# Design review: a minibinder against a putative gamma-glutamylcyclotransferase

A tyrosine at the end of a glycine-rich loop is the landmark of this site on the target, a putative gamma-glutamylcyclotransferase from Pseudomonadota. Other aromatic residues and several arginines share the site. All structures and outcomes in this review were computed, and none came from a binding measurement.

Target sequence: MRFFFYGTLLDPDVTALVLGRRMAPGMFQRAILPGHARWRVQGGSYPIVVPDARAEVVGAVVSGLSQRDIERLARYEGPGYRIAPLKVKLGGVTTVVSVFEPVKSRLQPSRDVWDLHQWQLQAKRAFISRVRAALSAPPAYSRP

Starting binder, 80 residues: MEAARRKLRLFARLARSGGEREYAEVSDEVARLLSRLSDEEAEEVLDEAEEDFERENPDAGIEEIAGFMGGLYELRRRAR

Co-folded model of the target and the binder:
Amino acid sequence: MRFFFYGTLLDPDVTALVLGRRMAPGMFQRAILPGHARWRVQGGSYPIVVPDARAEVVGAVVSGLSQRDIERLARYEGPGYRIAPLKVKLGGVTTVVSVFEPVKSRLQPSRDVWDLHQWQLQAKRAFISRVRAALSAPPAYSRP
Amino acid sequence: MEAARRKLRLFARLARSGGEREYAEVSDEVARLLSRLSDEEAEEVLDEAEEDFERENPDAGIEEIAGFMGGLYELRRRAR
Repeated sequence: MRFFFYGTLLDPDVTALVLGRRMAPGMFQRAILPGHARWRVQGGSYPIVVPDARAEVVGAVVSGLSQRDIERLARYEGPGYRIAPLKVKLGGVTTVVSVFEPVKSRLQPSRDVWDLHQWQLQAKRAFISRVRAALSAPPAYSRP
Repeated sequence: MEAARRKLRLFARLARSGGEREYAEVSDEVARLLSRLSDEEAEEVLDEAEEDFERENPDAGIEEIAGFMGGLYELRRRAR
């Protein structure tokens, strides 16, 4: 199963934490999601993509994911997301891949364009710290 | 600290369901309230906000929680 990443999972440190290992760079292939724009989510530092006929989103398709890897990604995204098919341009060819998409329209885009490089400079450090802590913690009800 | 806790609960609710203007107004107030706290007090209030967010949003995954908390740290940093 091949997945399209358009947000924080584009960062190799995030994927290394989530999957428990560093992925080889060749496992990420540049891909384009046409007809969509990428915005920062209101109340968060991560992005959402929304339909916009005049725009496109540059992301990556990742291959070679095991079922365990997919379960780890699902934990990272949470039960508010589902795996769905998505058409992207991979090497100029329209290709159907998988994506985690919100189950409901519960997230609101802000007016800020989400940019990976800017996120890496401004938000990544705090974000990575929280992700690392969450991946190491027991279930919430057992916290002191 | 109590005023900050109360406003942070409203902020978390508005992040998902609030209008843009109301969200922006509450964000500015949260930033101002957090800027008045010591580092230790702010950490305590932010930890409580995280627990409240998780309780009120059981469908939130690690990315959403980390993103919410990152937004709060940015508001505090901006206000200093």

In the starting model, binder Glu63 and Glu64, on helix 4, lay against that tyrosine, target Tyr46. Binder Ile62 sat among side chains of the target's helices, while the end of binder helix 1 hydrogen-bonded to target Gln42. Each candidate made one substitution in the parent sequence, the best design up to that point.

## 1. Glu64→Tyr

Predicted affinity went down with Glu64→Tyr. The helix 4 glutamate had rested against target Tyr46 and formed a salt bridge with target Arg106. With tyrosine, the binder could not be placed reliably, leaving no new contacts to interpret. The bulky ring may have fitted poorly between those neighbours.

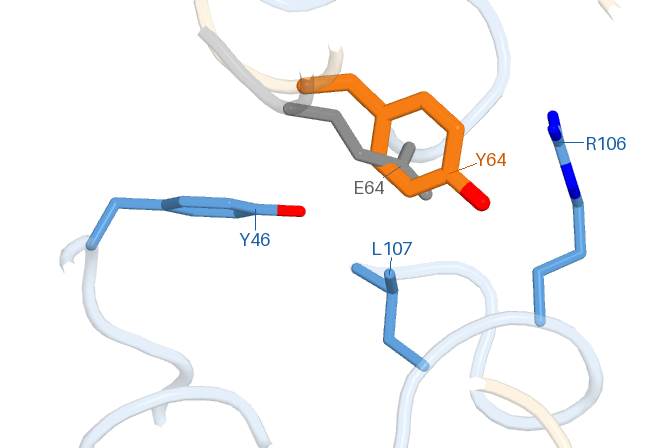
Binder Glu64→Tyr, with the old side chain in gray, the new one in orange, and target Tyr46, Arg106 and Leu107 in blue. Dashes in these pictures mark polar contacts in a single prediction; the text follows the consensus of the predictions, so the two can differ.

## 2. Ser17→Tyr

Assuming the binder acquired Ser17→Tyr, the complex was expected to be about as stable as before. The serine, at the end of helix 1, only grazed target Gln108, and tyrosine did little more than brush that residue and target Arg106. Binder Gly18 gained a backbone hydrogen bond to target Gln108, while binder Asp59 lost its packing against target Arg106. The ring apparently found little to cover, and serine stayed.

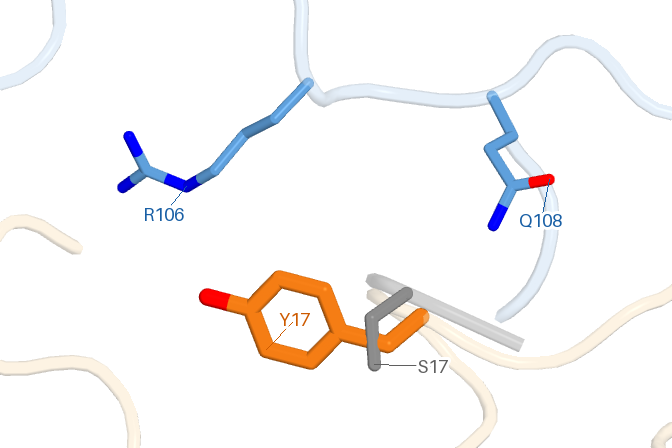
Binder Ser17→Tyr with target Arg106 and Gln108.

## 3. Glu64→Asp

Glu64→Asp: essentially no change in predicted binding. The shorter acid lost the salt bridge to target Arg106, but stayed against target Tyr46 and hydrogen-bonded to it. Elsewhere, the backbone of binder Gly18 bonded to target Gln108, and binder Ala66 met target Arg130. These gains may have offset the loss, which suggested that tyrosine's difficulty here went beyond a missing salt bridge. Glutamate was retained.

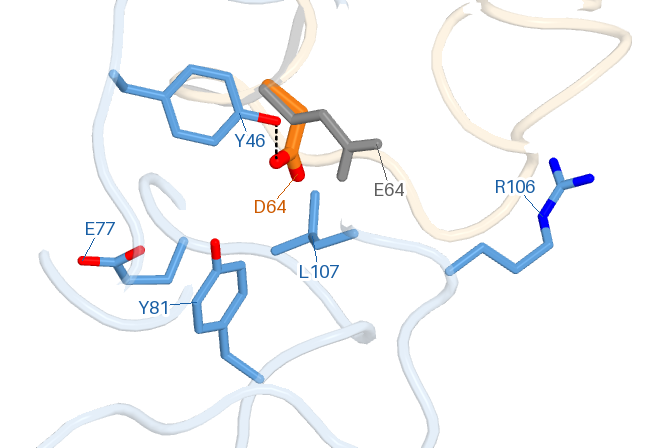
Binder Glu64→Asp with target Tyr46, Glu77, Tyr81, Arg106 and Leu107.

## 4. Tyr23→Phe

Predicted affinity went sharply up with Tyr23→Phe. The helix 2 tyrosine had lain against target Gln42 and Gly43, hydrogen-bonding to the latter's backbone. Phenylalanine kept the packing without that bond. Binder Gly18 gained a backbone hydrogen bond to target Gln108, while target Arg106 lost both its packing with binder Asp59 and its closeness to the like-charged binder Arg16.

A hydroxyl must shed water to enter an interface, and this one's bond may not have repaid the cost. Reduced repulsion could also have helped, although the like-charge pairing returned in later models. This candidate became the parent sequence.

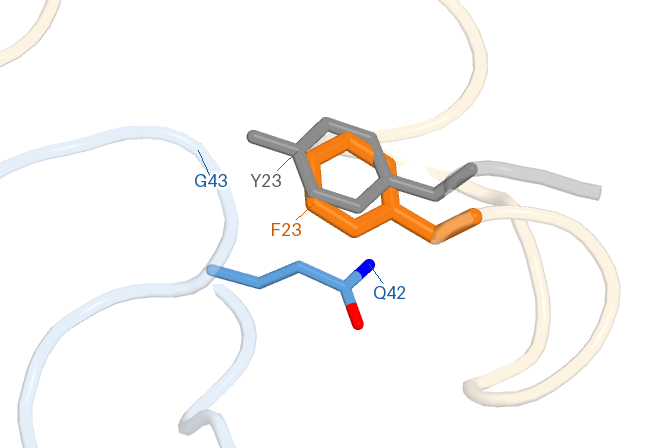
Binder Tyr23→Phe with target Gln42 and Gly43.

## 5. Asp59→Arg

With Asp59→Arg in the binder, the complex was predicted to be far less stable. In the parent sequence, this loop aspartate touched target Pro79 and shared a backbone hydrogen bond with target Gly80. Arginine kept that bond, leaned on Gly80 and bonded to the Pro79 backbone, but the binder shifted. Binder Glu64 lost its salt bridge to target Arg106, and binder Gly18 and Tyr73 lost hydrogen bonds to target Gln108 and Arg130, respectively. A long, positive side chain near target Arg106 plausibly forced the move.

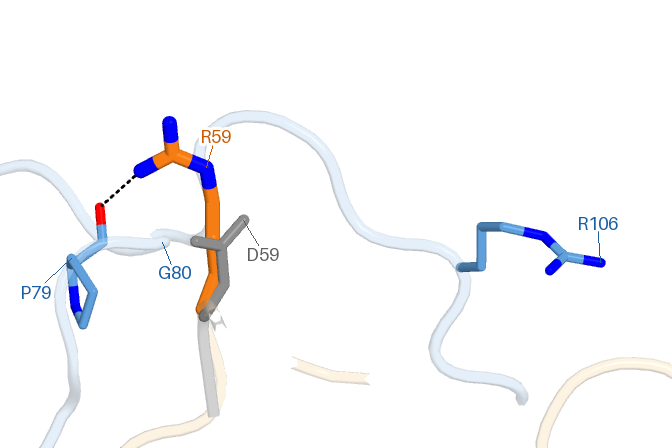
Binder Asp59→Arg with target Pro79, Gly80 and Arg106.

## 6. Ser17→Arg

Ser17→Arg: about the same modelled binding. Like serine, arginine made only glancing contact with target Gln108, and binder Arg16 again came near the positive charge of target Arg106. Neither an aromatic nor a charged residue had mattered here, suggesting a tolerant position on the rim. The substitution was not kept.

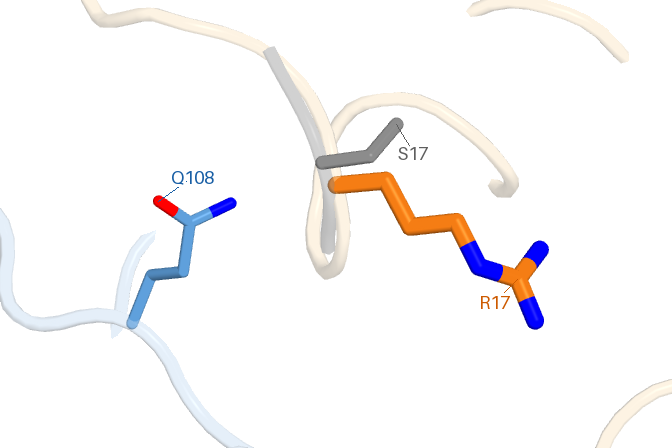
Binder Ser17→Arg with target Gln108.

## 7. Ile62→Trp

Computed affinity fell steeply with Ile62→Trp. At the start of helix 4, isoleucine had nestled among target Arg75, Tyr76, Val131, Ala134 and Leu135, its backbone bonded to that of Tyr76. The tryptophan variant gave no trustworthy arrangement of the complex. Its double ring was probably too large for this mostly hydrophobic pocket.

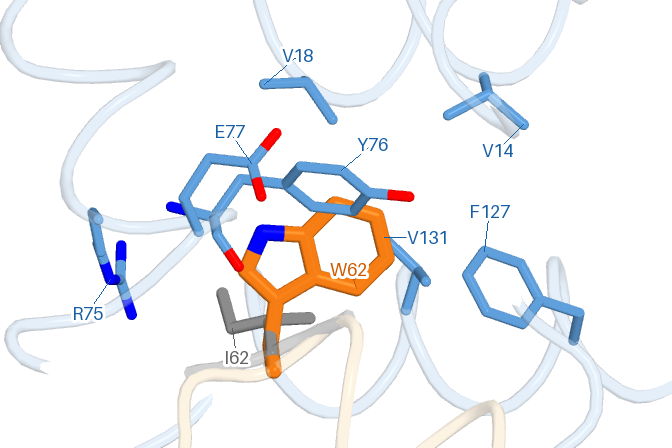
Binder Ile62→Trp, laid onto the earlier design's pose, with target Val14, Val18, Arg75, Tyr76, Glu77, Phe127 and Val131.

## 8. Gly61→Asn

Once the binder carried Gly61→Asn, the modelled complex was much less stable. The glycine, in the loop before helix 4, had skimmed target Arg75 through Gly78. Asparagine pressed against target Glu77 and bonded to its backbone. However, binder Asp59 lost its hold on target Pro79 and Gly80, binder Ile62 parted from target Arg75, and binder Arg16 neared target Arg106. Making room for a side chain seemed to cost the neighbours more than it added.

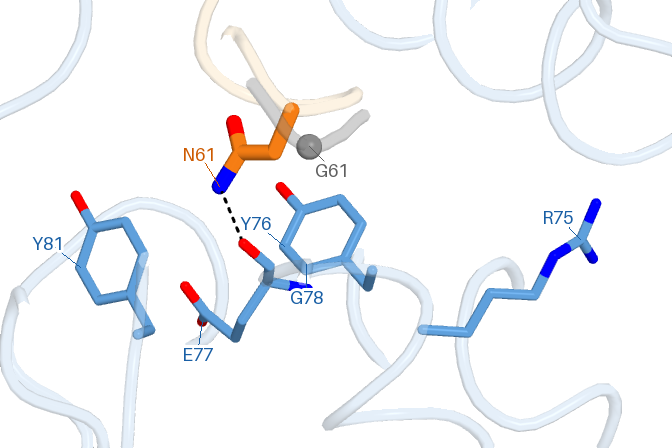
Binder Gly61→Asn with target Arg75, Tyr76, Glu77, Gly78 and Tyr81.

## 9. Asn57→Leu

Asn57→Leu: a far worse binder in prediction. This loop asparagine had only marginal contact with target Arg106, and the leucine variant could not be positioned with confidence. The contacts did not explain so large an effect. Asparagine often stabilizes turns, so it may have helped shape the loop leading into helix 4.

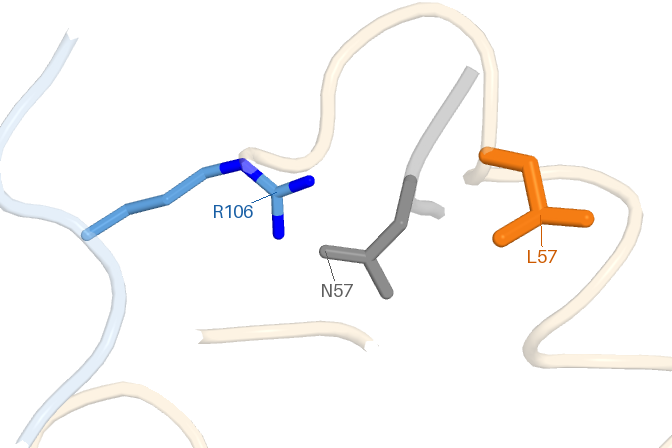
Binder Asn57→Leu, laid onto the earlier design's pose, with target Arg106.

## 10. Gly71→Tyr

Predicted affinity rose with Gly71→Tyr. The helix 4 glycine had scarcely reached target Ser45, whereas tyrosine lay against target Arg40, Gly43 and Gly44. Glycines leave a loop's backbone exposed, offering a ring a surface to cover. Replacing a flexible glycine may also have steadied the binder's helix. Tyr71 joined Phe23 in the parent sequence.

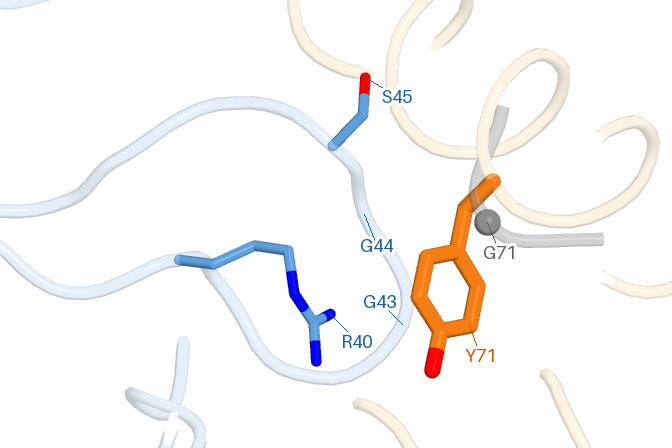
Binder Gly71→Tyr with target Arg40, Gly43, Gly44 and Ser45.

## 11. Ile62→Glu

Assuming the binder took on Ile62→Glu, the complex was expected to be far less stable. Isoleucine had filled the pocket lined by target Tyr76, Val131 and Leu135, and no dependable binding geometry emerged with glutamate. Burying a charge among those side chains was probably too costly, even with target Arg75 nearby. Taken with tryptophan, this suggested that the pocket selected for both size and hydrophobicity.

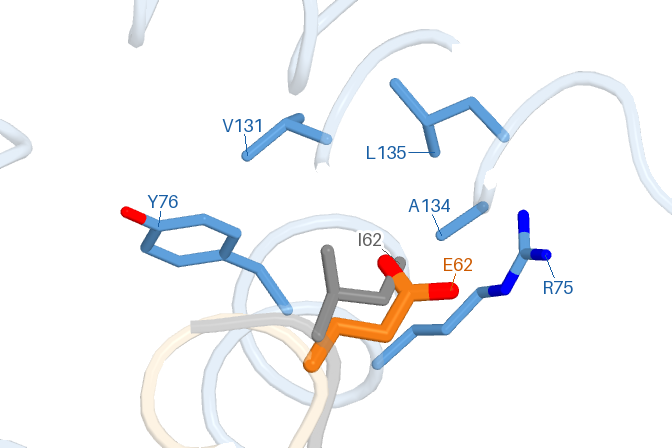
Binder Ile62→Glu, laid onto the earlier design's pose, with target Arg75, Tyr76, Val131, Ala134 and Leu135.

## 12. Glu54→Gln

Glu54→Gln: no appreciable change in computed binding. Neither residue at this helix 3 position kept a lasting contact with the target, so removing the charge presumably had little to disturb. The parent sequence kept its glutamate.

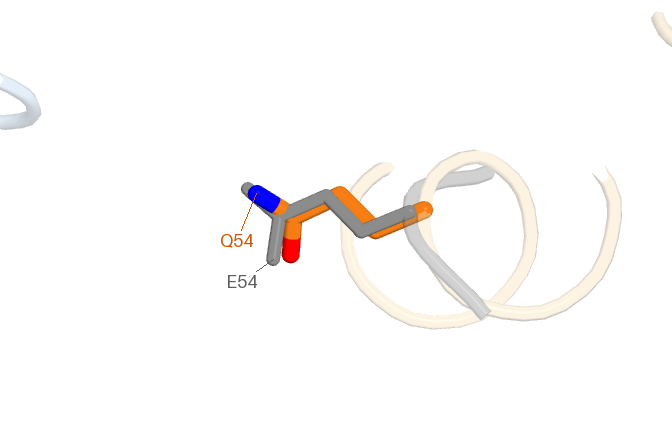
Binder Glu54→Gln, with no target residue near enough to be drawn.

## 13. Gly67→Tyr

Modelled affinity dropped heavily with Gly67→Tyr. This glycine had brought helix 4 close enough to share a backbone hydrogen bond with target Ser45. With tyrosine, the binder's placement became uncertain. Unlike position 71, one helical turn away, this spot probably had no room for a ring.

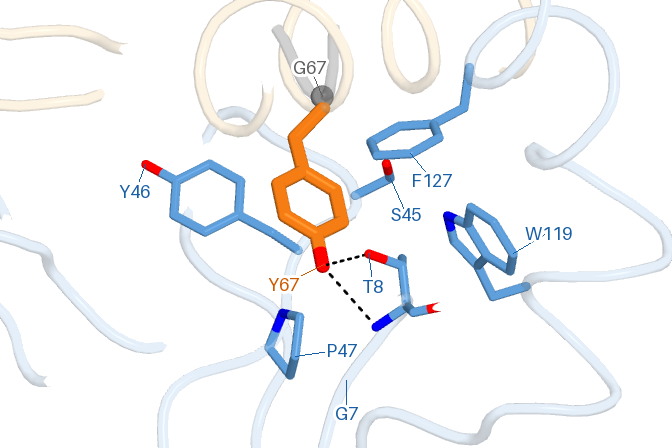
Binder Gly67→Tyr with target residues including Thr8, Ser45, Tyr46, Trp119 and Phe127.

## 14. Tyr71→Val

With Tyr71→Val in the binder, the complex was predicted to remain about as stable. Valine still covered target Gly43 and Gly44 but fell short of target Arg40, and binder Ala15 gained a backbone hydrogen bond to target Gln108. Covering the glycines therefore seemed more important than aromaticity or reaching the arginine. Tyrosine was carried forward.

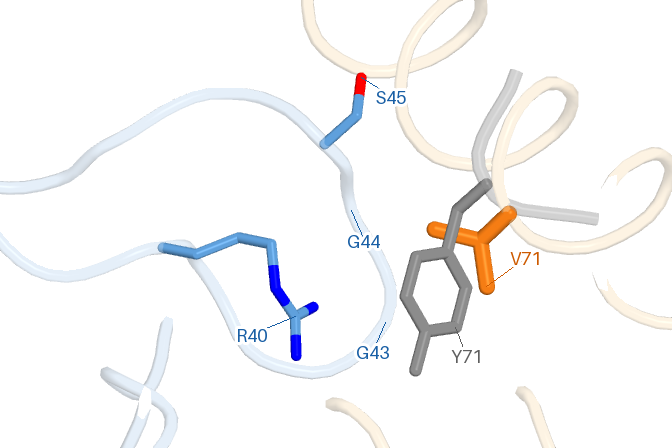
Binder Tyr71→Val with target Arg40, Gly43, Gly44 and Ser45.

## 15. Gly67→Ser

Gly67→Ser: a much worse predicted binder. Serine hydrogen-bonded to target Ser45 and Tyr46 and pressed against target Tyr46 and Phe127, but glycine's backbone-to-backbone bond with Ser45 was gone. Binder Tyr71 also lost contact with target Arg40, while binder Glu54 gained a salt bridge to target Arg143. Since both serine and tyrosine fared badly, even a small side chain probably disturbed the close approach of the backbones, whatever bonds it added.

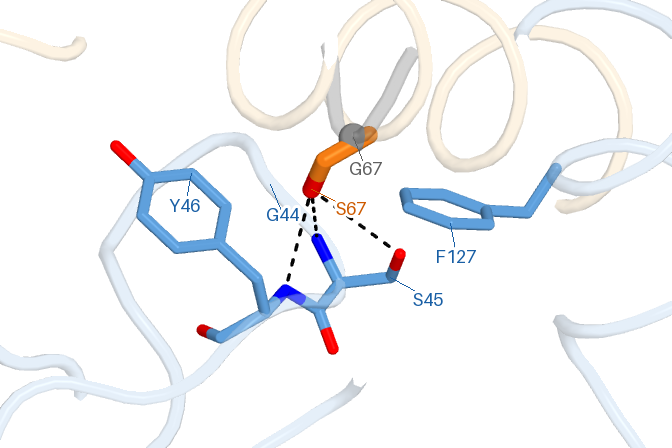
Binder Gly67→Ser with target Gly44, Ser45, Tyr46 and Phe127.

## 16. Gly70→Ala

Computed affinity went up with Gly70→Ala. The helix 4 glycine had hardly met target Ala126, whereas alanine settled against both Ala126 and Phe127 of the target. Binder Glu74 and the backbone of binder Tyr71 gained hydrogen bonds to target Ser45, and binder Tyr73 moved its packing from target Arg130 to Ala126. The methyl group likely filled a small hydrophobic gap and favored the helical shape. This candidate became the parent sequence.

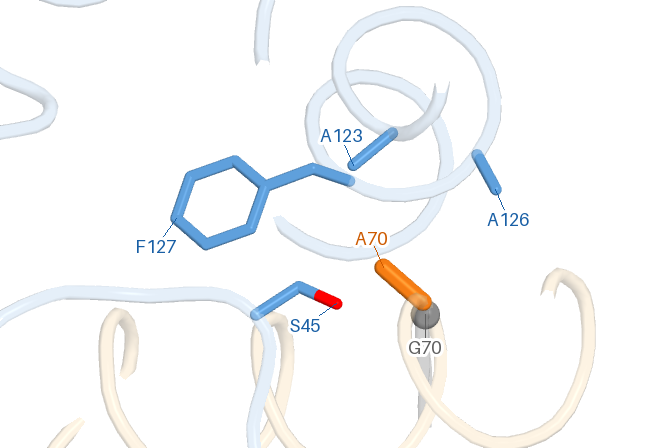
Binder Gly70→Ala with target Ser45, Ala123, Ala126 and Phe127.

## 17. Phe68→Tyr

Assuming the binder acquired Phe68→Tyr, the complex was expected to be roughly as stable as before. Either ring on helix 4 made only faint contact with target Gly43 and Gly44, although binder Arg16 now rested against target Arg106. The added hydroxyl apparently found no partner on the target, and phenylalanine stayed.

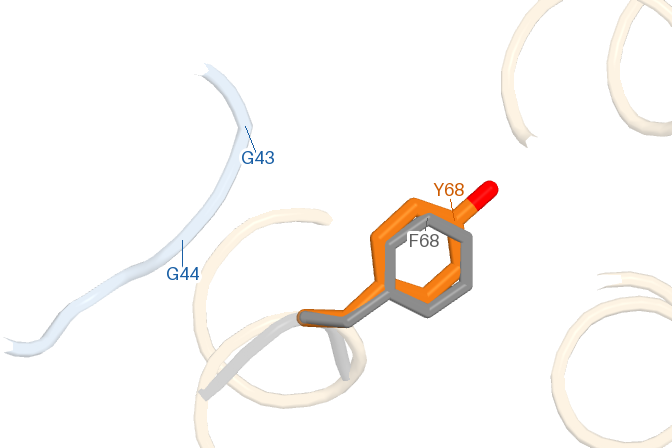
Binder Phe68→Tyr with target Gly43 and Gly44.

## The resulting design and what the target wants

The best design combined Tyr23→Phe, Gly71→Tyr and Gly70→Ala. It was predicted to bind far better than the starting binder, and its interface was modelled with confidence.

Final sequence: MEAARRKLRLFARLARSGGEREFAEVSDEVARLLSRLSDEEAEEVLDEAEEDFERENPDAGIEEIAGFMAYLYELRRRAR

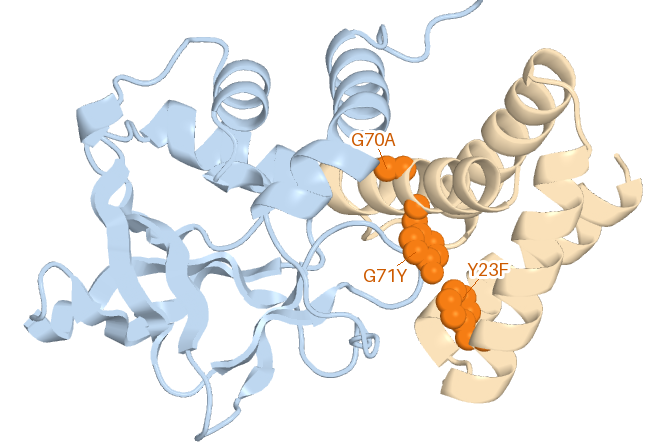
The whole final complex, with the target in pale blue, the binder in pale orange and side chains that differ from the start as orange spheres.

The predictions favored an interface carried by binder helix 4. Position 62 suited a medium-sized hydrophobic residue, isoleucine, in the pocket by target Tyr76, Val131 and Leu135. Position 64 accepted either acid beside target Tyr46. Binder Glu63 contacted target Thr8, Tyr46, Tyr76 and Phe127, but was never varied. The helix's glycines each needed separate judgment: position 67 favored glycine against target Ser45, position 70 alanine against target Ala126 and Phe127, and position 71 tyrosine or valine over target Gly43 and Gly44.

Beyond that helix, the predictions favored phenylalanine at binder position 23, against target Gln42 and Gly43, and a binder loop that kept Asn57, Asp59 and Gly61. Binder positions 17, 54 and 68 were indifferent to the substitutions tried. The models argued against great bulk or a negative charge at binder position 62, a ring at 64, a positive charge at 59, and side chains at 61 or 67, even ones that offered new hydrogen bonds.